# Minibinder replacements against a bacterial DUF938 domain-containing protein

Target sequence: MTEKRHAPATERNRDAILDVLKDHLPAHGQVLELASGTGQHAVYFAPRLAPRIWQPSDLMADNIASISAWTKEMPCETLRDPIRLDASDPAWADGLLKSSPTITAITAINLIHISLGP

Starting minibinder: MRRRRRELRRDRFPVELTVEVTPPPPPRGDVPEADFLVIVYRRPDGSSDPWTIRAIFLLEGRIPVVRARVRKLEDVAEALREILEFVRELRRQ

The target is a bacterial DUF938 domain-containing protein. In the starting complex, binder residues 36–42 form a strand that pairs with target T104, I106, A108 and N110 through backbone hydrogen bonds. Binder L37, I39, I56 and L58 meet the target's helical surface from A16 to H24, while a binder helix lies against target L97, I114 and L116.

Every structure and outcome here is a prediction, with no binding measurements behind it. Each variant is made from the current lead and compared with it, and replacements always refer to the binder.

## The start of the binder helix

P32R together with L73P ranks higher than the starting design. Position 32, in a loop, has no lasting target contact with either side chain. P73 keeps the leucine's contact with target L97 and adds K98. Nearby, binder E74 gains a salt bridge to that lysine, and binder V76 meets target A93 and L97. Proline is often tolerated near the start of a helix and may help seat this one, though the two replacements cannot be separated. The pair becomes the current lead.

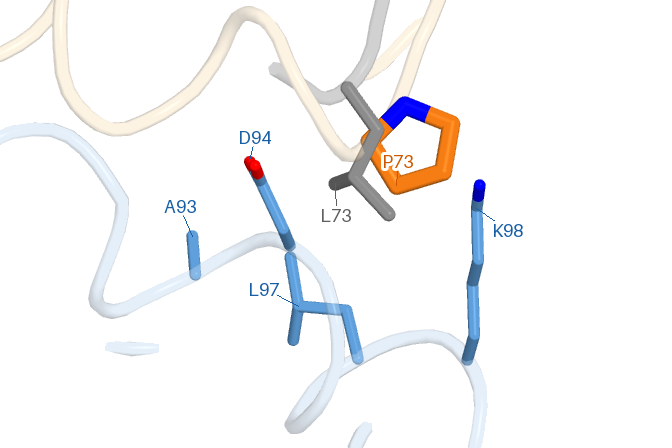
L73P beside target A93, D94, L97 and K98, with the old side chain gray, the new one orange and target residues blue. Dashes in these pictures mark polar contacts in a single prediction; the text goes by what most predictions agree on, which may be fewer bonds.

## The pairing strand and the loop before it

D35H with I39H ranks far lower, and the complex cannot be modelled reliably. In the lead, loop residue D35 hydrogen-bonds to target N13 and N110, while I39 rests against target L21 and H24. Histidine could disturb either site, being bulkier than aspartate and more polar than isoleucine.

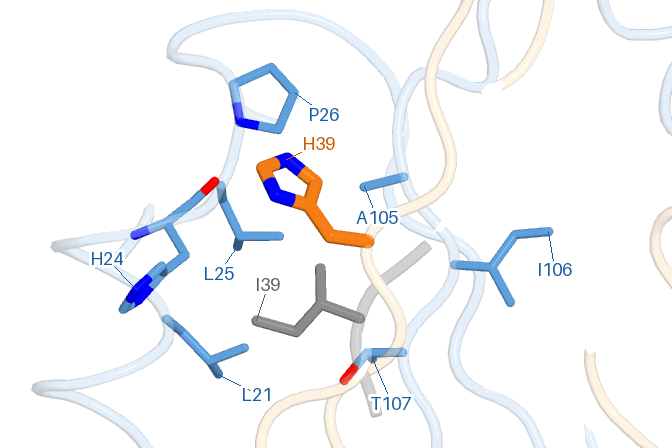
I39H among target L21, H24, L25 and T107.

Combining D35N and L37H is predicted to be strongly deleterious, again leaving the binder's placement uncertain. Asparagine keeps the size of D35 but loses its charge. Histidine brings polar atoms to where L37 touches target I17, V20 and I109, a hydrophobic patch that probably suits them poorly. Either could be responsible.

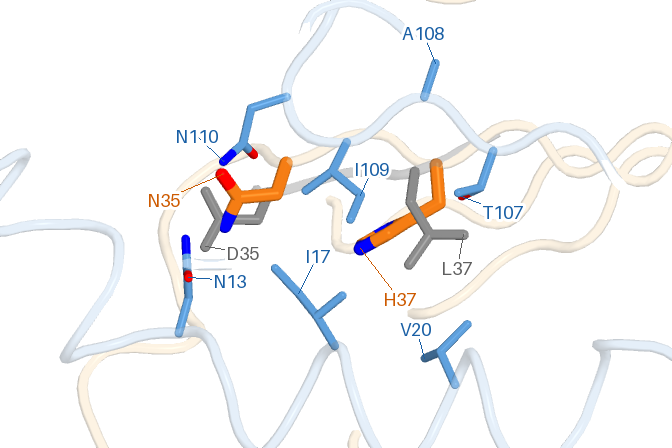
L37H and D35N near target N13, I17, V20, I109 and N110.

The variant carrying I39P and E74Y is a much poorer predicted binder, with no dependable docked structure. Proline lacks a backbone NH and fits badly in the middle of a strand, so it may distort the pairing as well as the contacts with target L21 and H24. Tyrosine at 74 also removes the charge that pairs with target K98.

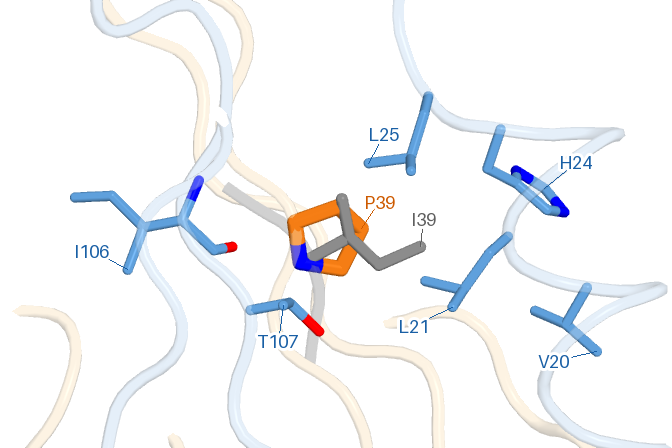
I39P near target V20, L21, H24 and I106.

## Either side of the strand

L58Y ranks lower. The loop leucine touches target A16 and I17, whereas tyrosine sits against V20. Binder residues 31–34 pick up contacts, including a salt bridge from E33 to target R12, but binder D35 loses its hydrogen bonds to target N13 and N110. The larger ring seems to be accommodated at the expense of those bonds.

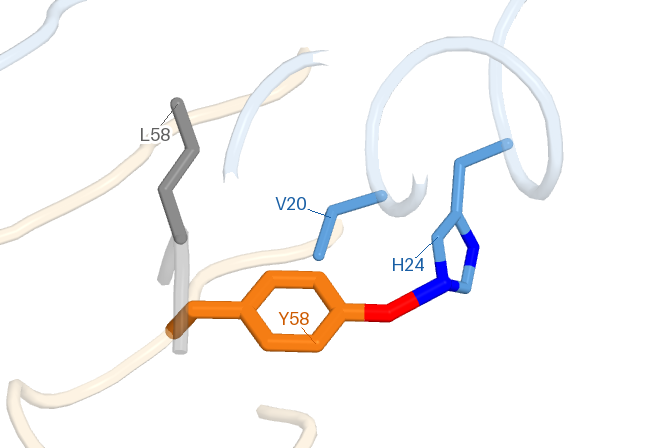
L58Y near target V20 and H24, with the old binder laid onto the new pose.

On the binder helix, L80N is predicted to be highly deleterious and yields no trustworthy complex. L80 only grazes target L34 and W92, so direct contacts do not account for so large an effect. Perhaps leucine helps hold the helix against the binder's own sheet, a job for which polar, helix-disfavoring asparagine is ill suited.

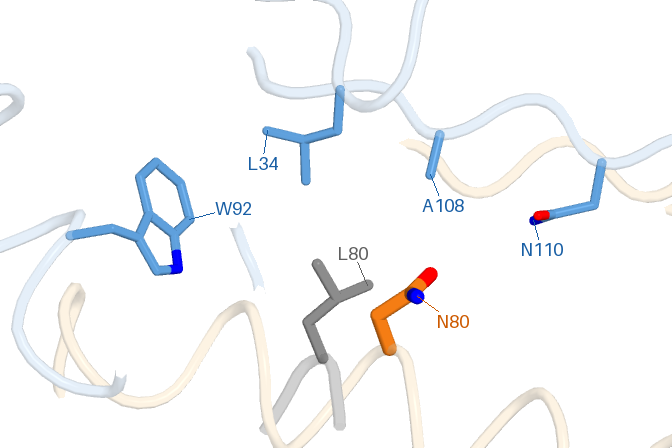
L80N near target L34, W92, A108 and N110.

## Along the paired strands

With V40W and I63F, the design ranks much lower. V40 makes backbone hydrogen bonds and side-chain contact with target I106; W40 instead lies against target H24, P26 and A105. Position 63 goes from brushing target V20 to no stable contact. The binder shifts and its D35 loses its hydrogen bonds, suggesting that the added bulk does not fit the original arrangement.

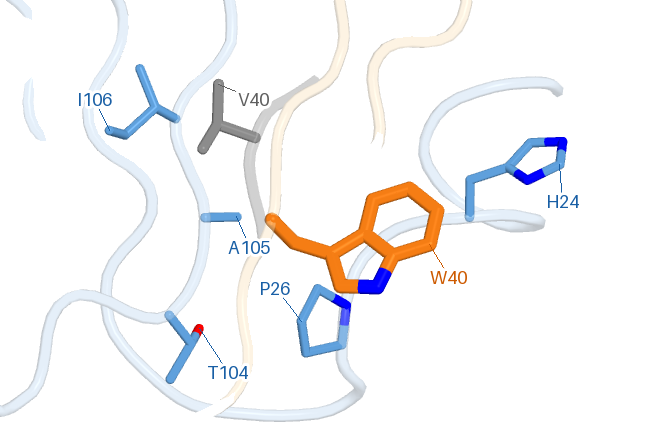
V40W among target H24, P26, A105 and I106.

D35Q plus Y41F gives a far poorer predicted binder. The longer glutamine loses the hydrogen bonds to target N13 and N110, and residue 41 moves from target P26 and A105 to L97 and I106. In this shifted pose, binder F36 also loses its backbone pairing with target N110. Both replacements look conservative, yet together they appear to upset the strand's alignment.

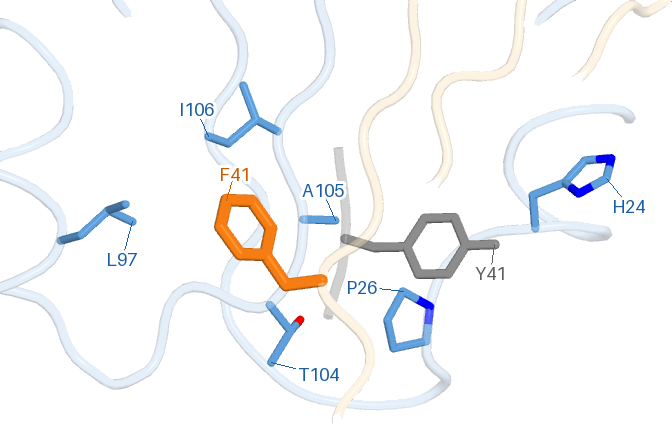
Y41F with target P26, L97, A105 and I106.

I39Y is predicted to be beneficial. Where isoleucine touches target L21 and H24, tyrosine reaches V20, H24 and T107 and hydrogen-bonds to H24. Binder Y41 now meets that histidine too, and binder L80 settles against target W92, although hydrogen bonds from binder V38 and R54 are lost. A broad ring with a polar tip plausibly suits this mixed surface. I39Y is carried into the current lead.

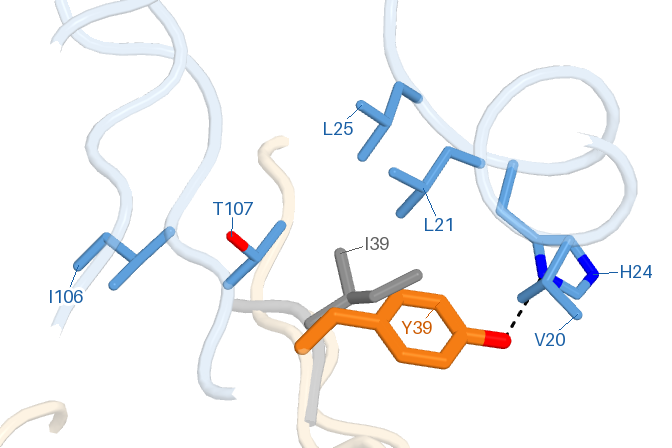
I39Y among target V20, L21, H24 and T107.

## The binder's loops and sheet

L58Y, now on the lead containing Y39, ranks far lower. The leucine touches target I17, but with tyrosine no convincing complex emerges. The penalty is larger than before, possibly because Y39 now occupies space by target V20, where Y58 settled in the earlier variant.

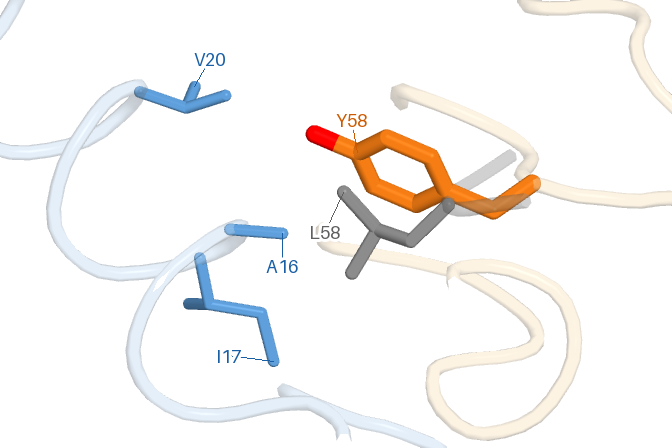
L58Y beside target A16, I17 and V20.

R42S and R54Q together are predicted to be strongly deleterious. R42 lies against target T104 and pairs with its backbone; serine loses that pairing and only skims target I103 and T104. Residue 54 gives up a marginal contact with target H24. The end of the strand may need a larger side chain to stay in place, though R54Q could contribute.

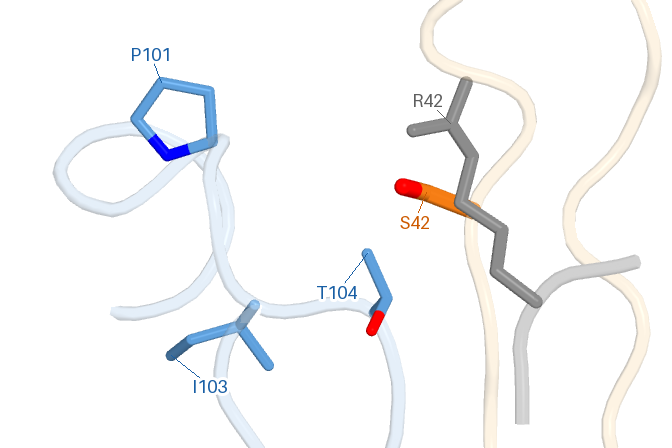
R42S near target P101, I103 and T104.

The E33Q and I56K variant is a poorer predicted binder. Neither residue at 33 holds a target contact, and K56 still touches target V20, as isoleucine does. Binder E74 forms a salt bridge with target K98, but binder Y39, Y41 and R62 lose contacts with target T107, H24 and V20, respectively. A charged side chain beside hydrophobic V20 may unsettle its neighbors.

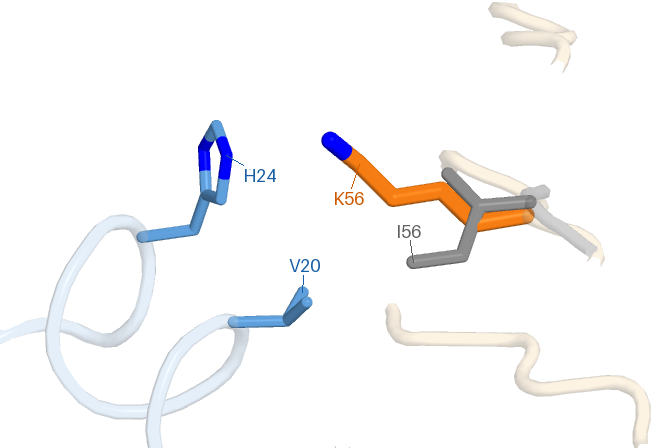
I56K next to target V20 and H24.

## Strand side chains and target 104–112

F36L with L58M ranks much lower. F36 hydrogen-bonds through its backbone to target N110 and nestles against N110, L111 and I112. Leucine keeps only glancing contacts, the binder shifts, and its D35 loses the bond to target N110. Since M58 retains the contact with target I17, the missing ring is the likelier cause, though it is not tested alone.

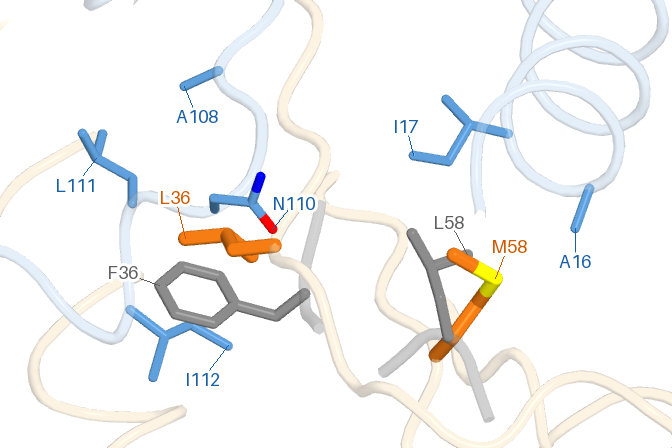
F36L and L58M with target I17, N110, L111 and I112.

V40A with R42F is a better predicted binder. Both positions keep their backbone pairing, to target I106 and T104 respectively, and F42 still covers T104. Alanine gives up side-chain contact with target I106, which binder L80 now reaches, so the smaller residue may let the helix approach. Binder R43 also gains a hydrogen bond to the backbone of target H24, while binder Y41 and V76 lose contact with target P26 and L97. The gain belongs to the pair, which joins the current lead.

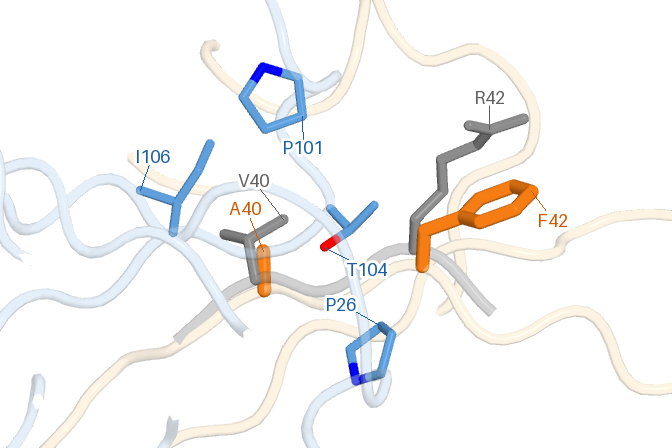
R42F and V40A near target P26, P101, T104 and I106.

Y39V is predicted to be deleterious. Valine still touches target H24 but loses the hydrogen bond to it and no longer reaches V20 or T107. Binder V38 regains a backbone bond to target T107, evidently too little to compensate. As with isoleucine, a branched aliphatic side chain seems to cover this site less well than tyrosine.

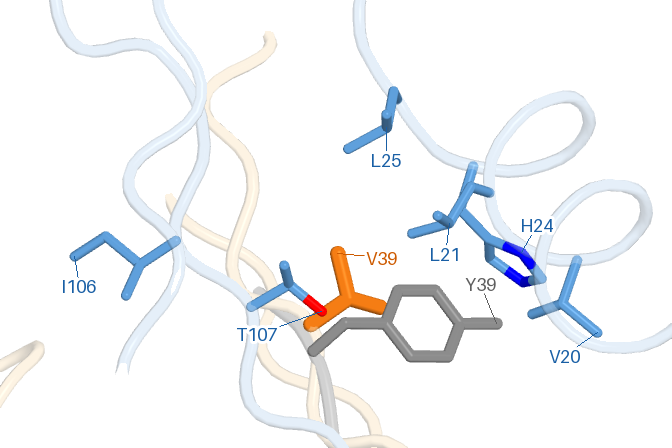
Y39V among target V20, L21, H24 and T107.

V38I combined with L58Y ranks far lower. I38 preserves the backbone pairing with target A108, whereas Y58 loses the leucine's contact with target I17 and finds no stable alternative. Binder D35 and L80 also lose close contact with target N110 and W92. L58Y has already ranked lower alone, so this says little about V38I.

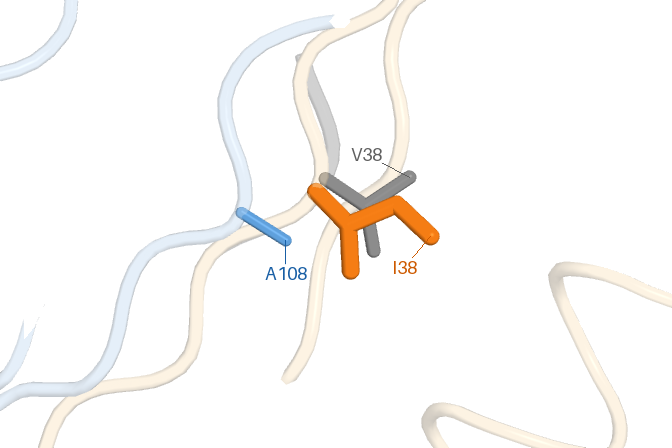
V38I opposite target A108.

## What the target asks of a binder

The best design overall carries P32R, L73P, I39Y, V40A and R42F. It ranks far higher than the start, and its interface is predicted with confidence.

Final sequence: MRRRRRELRRDRFPVELTVEVTPPPPPRGDVREADFLVYAYFRPDGSSDPWTIRAIFLLEGRIPVVRARVRKPEDVAEALREILEFVRELRRQ

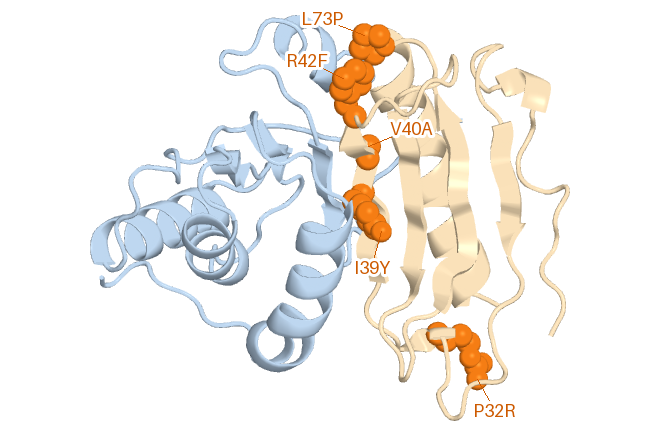
The final complex, with the target pale blue, the binder pale orange and side chains that differ from the start as orange spheres.

The predictions favor an unbroken strand in which binder positions 36, 38, 40 and 42 pair with target N110, A108, I106 and T104. At one end, they favor keeping D35 for its hydrogen bonds to target N13 and N110, and F36 against target L111 and I112, although both were changed only alongside other residues. At the other, they favor small A40 combined with large F42.

Facing target I17, V20 and H24, the preferred binder residues are hydrophobic L37, I56 and L58, plus tyrosine at 39, which offers both a ring and a hydrogen bond. On the binder helix, the models favor leucine at 80, near target W92 and I106, and accommodate proline at 73 beside target L97.

The clearest replacements to avoid, each tested alone, are tyrosine at 58, asparagine at 80 and valine in place of Y39. Paired variants also argue against proline or histidine at 39, tryptophan at 40, serine at 42, and polar or charged side chains at 37 and 56.